# Mutating a helical minibinder against cytochrome c

Target, cytochrome c: MAGDGAAIARGAKLYAKHCAACHGARLEGQPNWKSPLPSGRLPAPPHDASGHTWHHPDGVLFRVTKEGAAAIVGGGYESDMPGFGEILGDEDIRAILAFIKSTWPERERAYQAEMSRREREKTQ

Starting binder, 68 residues: LDPAILILFDHAYIEADSLPLSDSEKKELEFKYDYFYDQLFESDDPNYWLKEFRKFLKEFVKKWRASQ

The binder's first helix lay along a hydrophobic patch of the target (V60, V64, I72, V73, Y77) and reached a loop carrying W33 and K34. Its second helix faced target P57, M115, R118 and K122, while target H52, H55 and H56 lay between the two regions.

All structures and binding outcomes here came from computation, and none was measured experimentally. Mutations always refer to the binder, and each variant was compared with the parent sequence, meaning the best design up to that point.

## 1. H11R + S18H

In the first helix, H11 packed against target L42 and hydrogen-bonded to Y77, while S18 only grazed target K34 and P36. The pair was predicted to strengthen binding and was carried forward. R11 kept the target L42 contact and hydrogen-bonded to the backbone of G40, and H18 rested against target K34. Arginine's reach may have helped it anchor to the loop, though the mutations were not separated here.

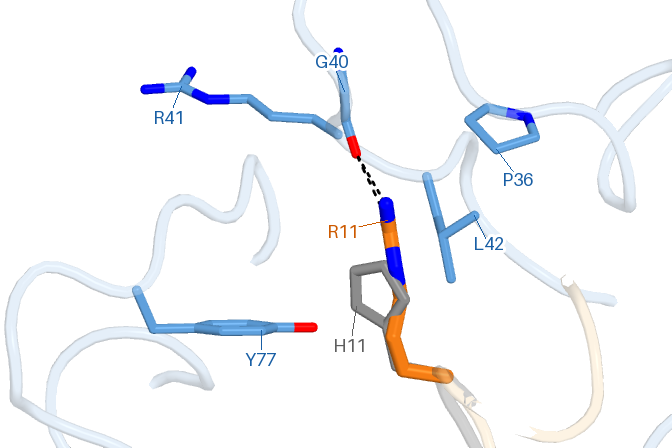
H11R, with the old side chain in gray, the new one in orange, and target P36, G40, R41, L42 and Y77 in blue. Here and below, any dashes link polar atoms that lie close in one sampled model; some don't hold up in repeat predictions, and the text doesn't count them.

## 2. H18S + F41V + E59N

H18 touched target K34, F41 spread across target P57, M115, R118 and E119, and E59, in the third helix, had no lasting contact. The result was a predicted loss. S18 still touched target K34, but V41 kept only a backbone hydrogen bond to target K122, and binder D38 lost its salt bridge. Valine was probably too short to cover this surface.

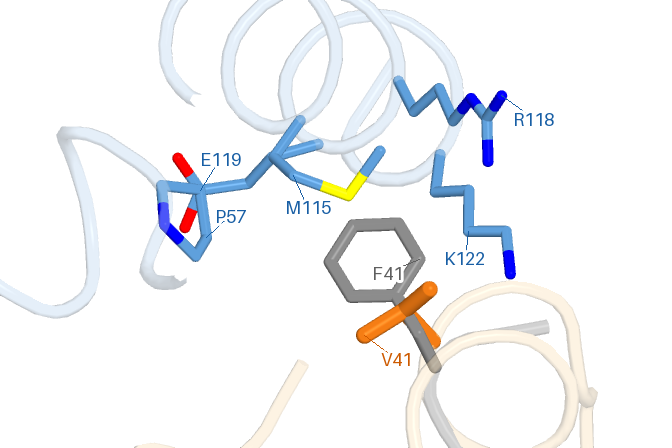
F41V beside target P57, M115, R118, E119 and K122.

## 3. Y33W

Y33, in the second helix, lay against target H52 and H55 and hydrogen-bonded to H52. The calculation disfavored tryptophan. The new ring touched both histidines but made no such bond, and binder Y37 lost its packing against target H55. The missing hydroxyl, the extra bulk or both could have been responsible.

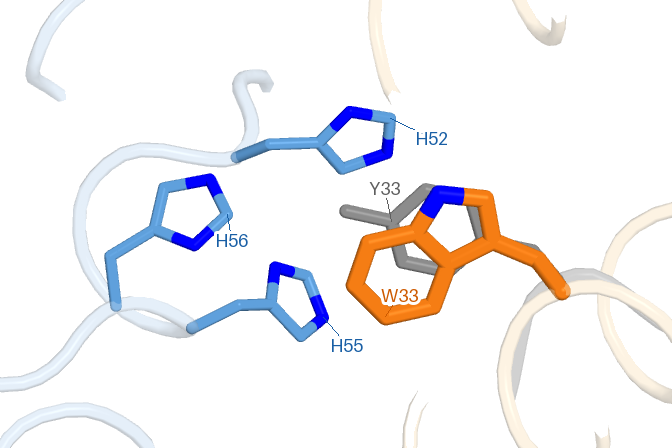
Y33W with target H52, H55 and H56.

## 4. P3D + L6F + H18E

P3 sat against target V60, R63 and I72, L6 against target H56 and V60, and H18 against target K34. This variant was expected to be a far weaker binder. It could not be placed reliably on the target, so there were no new contacts to interpret. Charge and extra bulk at the hydrophobic patch were plausible causes.

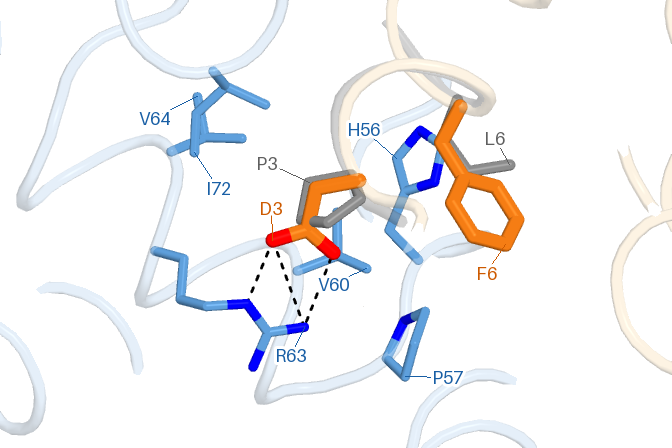
P3D + L6F near target H56, V60, R63 and I72.

## 5. A4W + D34Q + F41V

A4 nestled against target I72 and V73, D34 just brushed target H55, and F41 covered the surface around target P57 and M115. A large predicted loss followed, with no trustworthy binding arrangement. Tryptophan may have crowded a space suited to alanine while valine removed packing, but neither could be singled out.

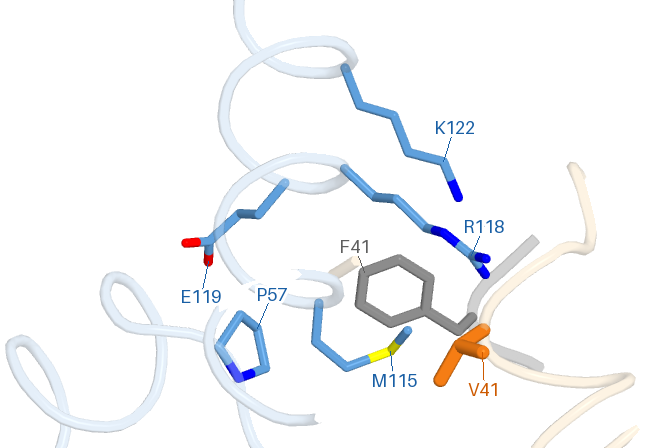
F41V and target P57, M115, R118, E119 and K122.

## 6. D38E

D38, in the second helix, formed a salt bridge with target R118. The variant was predicted to bind better and became the parent sequence. E38 kept the bridge and added a hydrogen bond to target Y111. Since the charge was unchanged, the likely benefit was the extra methylene, which let the carboxylate reach both partners.

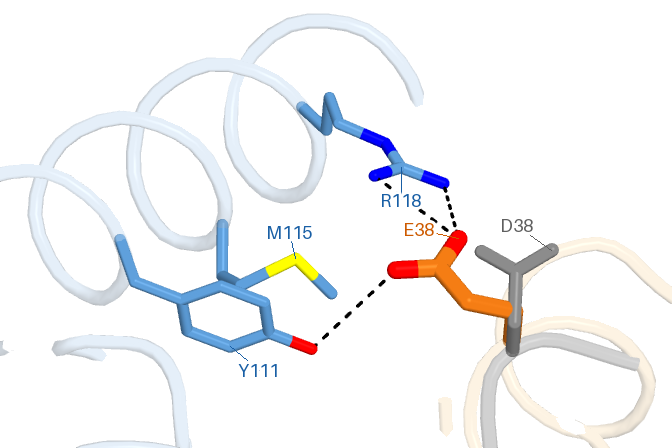
D38E with target Y111, M115 and R118.

## 7. E38D + F41M

E38 linked target Y111 and R118, and F41 contacted target P57, M115, R118 and E119. The combination was predicted to weaken binding. D38 lost the bond to target Y111, and M41 packed against only target P57 and M115. Reversing the previous mutation could have explained the result by itself, so this said little about methionine.

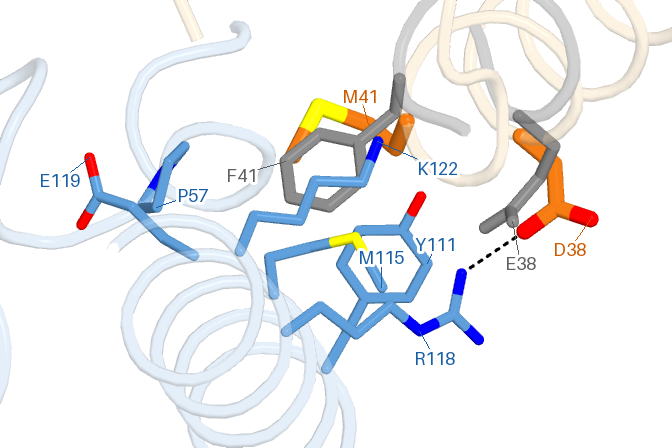
E38D + F41M among target P57, Y111, M115 and R118.

## 8. I14T + H18S + Y37H

I14 touched target W33, K34 and L42, and H18 touched target K34. Y37 packed against target H55, H56 and M115, hydrogen-bonding to H56 and the H55 backbone. The variant gave a predicted gain, and all three mutations were kept.

T14 and binder D10 both gained hydrogen bonds to target H52, although D10 lost its bond to target H56 and binder Y33 its bond to H52. H37 retained the backbone bond and added one to target Y111, while S18 still met target K34. The rearranged polar network may have suited the histidines better, but no single mutation could be credited.

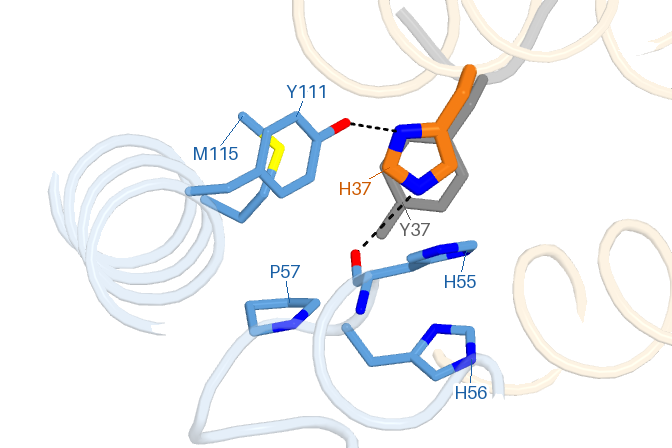
Y37H beside target H55, H56, Y111 and M115.

## 9. F9L + D34F + F41M

Neither F9 nor D34 had a persistent target contact, while F41 lay on target P57, M115 and R118. The calculation favored this variant, making it the parent sequence. F34 packed against target W54, H55 and Y111, M41 covered target P57 and M115, and L9 stayed out of the interface. Replacing an unengaged carboxylate with a ring among aromatic neighbors was an attractive explanation, though it was not tested alone.

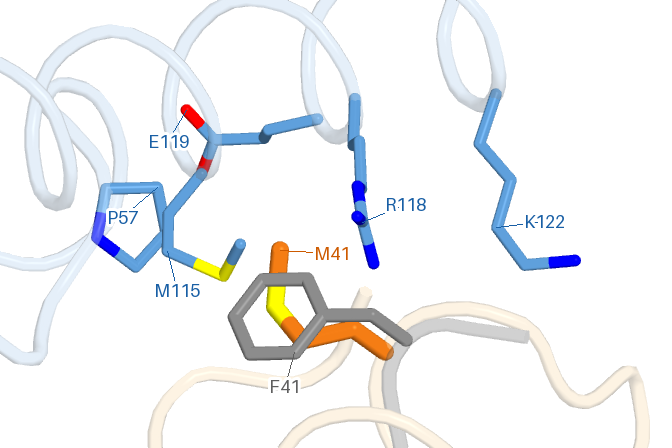
F41M with target P57, M115, R118, E119 and K122.

## 10. T14D + L40M + M41F

T14 touched target W33 and K34 and hydrogen-bonded to H52, L40 made no regular contact, and M41 lay on target P57 and M115. This variant was predicted to bind worse. Yet D14 kept the hydrogen bond and F41 extended to target R118, E119 and K122, so the mutated residues' contacts did not explain it. One possibility was the cost of stripping water from aspartate beside target W33.

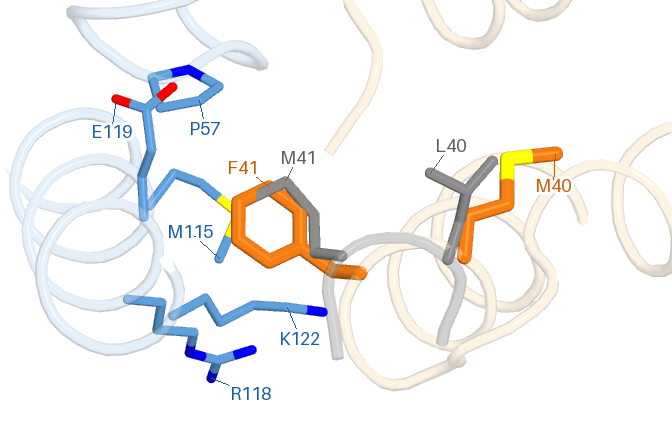
L40M + M41F shown with target P57, M115, R118 and K122.

## 11. P3A + R11Y + T14E

P3 contacted target V60, R63 and I72. R11 touched target L42 and hydrogen-bonded to Y77 and the G40 backbone, and T14 bonded to target H52. The predicted loss was large. A3 reached only target V60, Y11 lost the bond to target G40, and E14 touched target H52 without bonding to it. Loosening the first helix at several points probably added up.

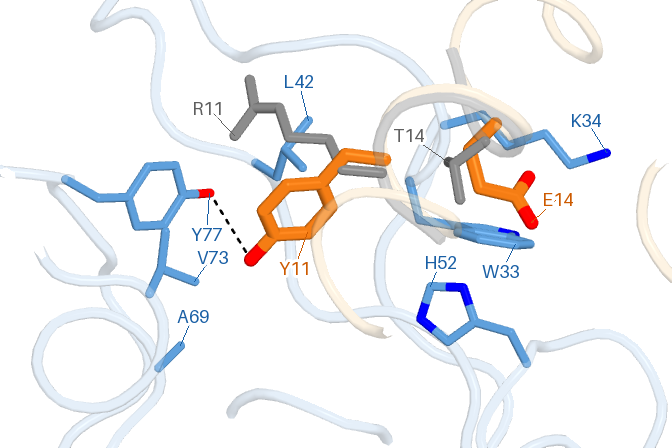
R11Y + T14E among target W33, K34, L42, H52 and Y77.

## 12. R11H + E42R

R11 engaged target G40, L42 and Y77, and E42 formed a salt bridge with target R118. The variant was expected to be a weaker binder. H11 kept target L42 and Y77 but missed the G40 backbone, while R42 put a positive charge near target R118. Both the lost bond and the repulsion may have contributed.

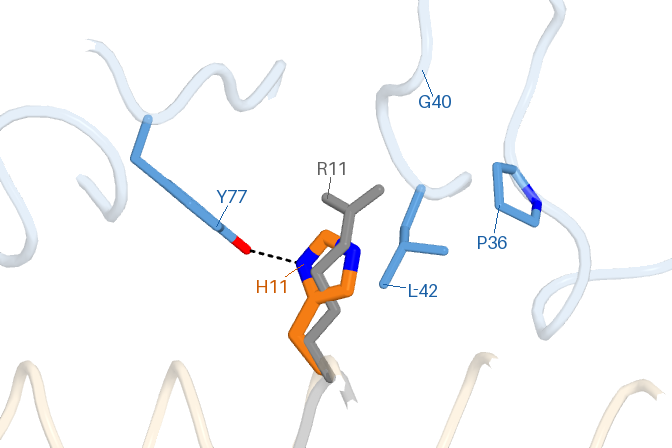
R11H near target P36, G40, L42 and Y77.

## 13. R11E

R11, hydrogen-bonded to target G40 and Y77, was mutated alone. Glutamate was predicted to weaken binding greatly. E11 still lay against target L42 and Y77 but made neither bond, and binder D10 lost its bond to target H52. A carboxylate cannot donate to a backbone carbonyl and may repel it, suggesting that packing alone was insufficient here.

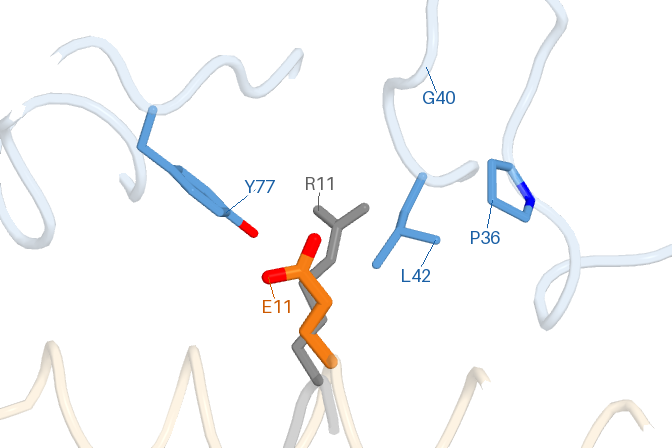
R11E with target P36, G40, L42 and Y77.

## 14. Y13S + T14N + S18W

Y13 leaned on target H52, T14 hydrogen-bonded to the same histidine, and S18 touched target K34. The calculation strongly disfavored the variant. S13 lost contact and W18 only skimmed target K34 and S35, whereas N14 preserved threonine's contacts. Removing the ring beside target H52 and adding poorly accommodated bulk at the loop were the likelier causes.

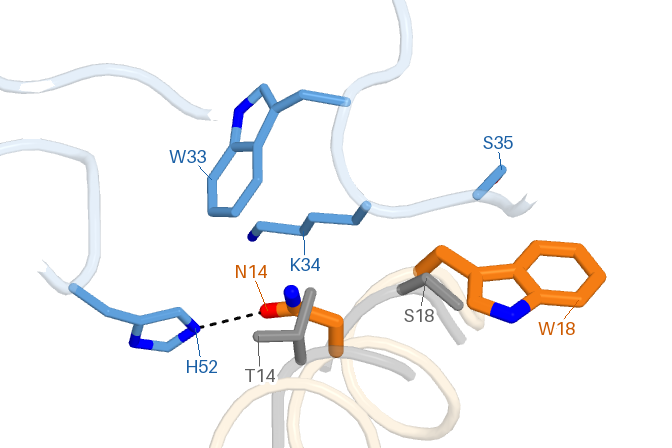
T14N + S18W beside target W33, K34, S35 and H52.

## 15. T14D + H37Y

T14 contacted target W33, K34 and H52, while H37 touched target M115 and bonded to the H55 backbone. The outcome was a predicted loss. Both new residues kept these contacts, and Y37 added packing against target H56 and Y111, leaving no clear local explanation. T14D also appeared in variant 10, which cast suspicion on the charge without isolating it.

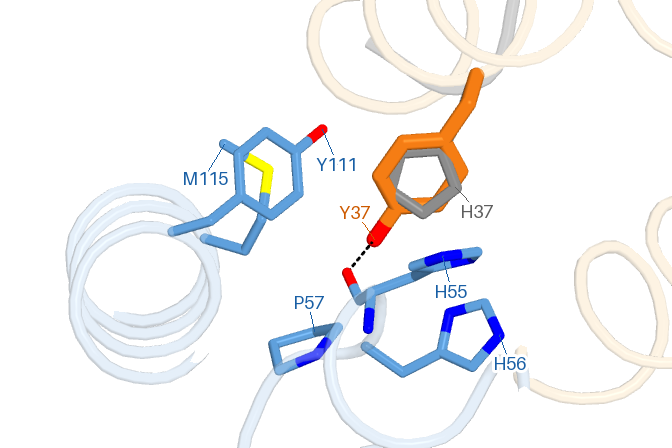
H37Y with target H55, H56, Y111 and M115.

## 16. R11G + E15G

R11 held target G40, L42 and Y77, and E15 rested on target P36. The variant was predicted to bind worse. Neither glycine maintained a contact, and binder D17 stopped packing against target K34. Besides removing side chains, the glycines may have destabilized the first helix.

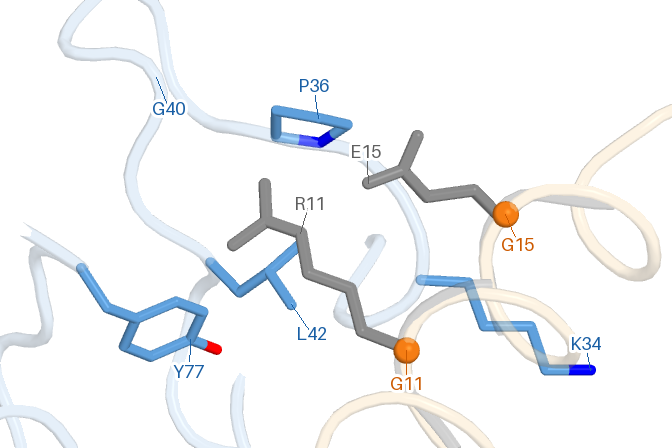
R11G + E15G near target K34, P36, G40, L42 and Y77.

## The best design and what the target wants

Variant 9 was the best overall and was predicted to bind far better than the start. It carried F9L + H11R + I14T + D34F + Y37H + D38E + F41M.

Final sequence: LDPAILILLDRAYTEADSLPLSDSEKKELEFKYFYFHEQLMESDDPNYWLKEFRKFLKEFVKKWRASQ

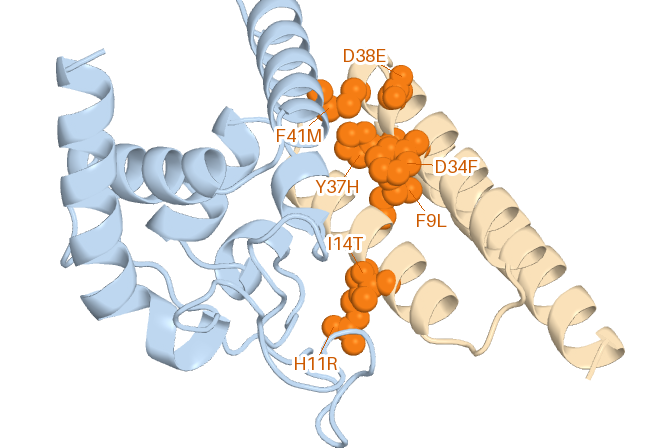
The final complex, with the target in pale blue, the binder in pale orange, and side chains that differ from the start as orange spheres.

On the first helix, the predictions favored keeping nonpolar P3, A4, L6, I7 and L8 at the hydrophobic patch, although I7 and L8 were never varied. The clearest preference was arginine at position 11, a long donor that reached the target G40 backbone. Around target H52, the favored arrangement combined hydrogen bonds from D10 and a small, neutral T14 with the ring of Y13.

On the second helix, single mutations supported tyrosine over tryptophan at position 33 and glutamate over aspartate at 38. Aromatic F34 beside target W54 and Y111, H37 bonded to the target H55 backbone, and hydrophobic M41 over target P57 and M115 were favored only as parts of combinations. Acidic E38 and E42 complemented target R118.

The calculations argued most directly against glutamate at position 11. With less certainty, because other mutations came along, they also disfavored acids at 3 and 14, large rings at 4, 6 and 18, short side chains at 13 and 41, a positive charge at 42, and glycines in the first helix.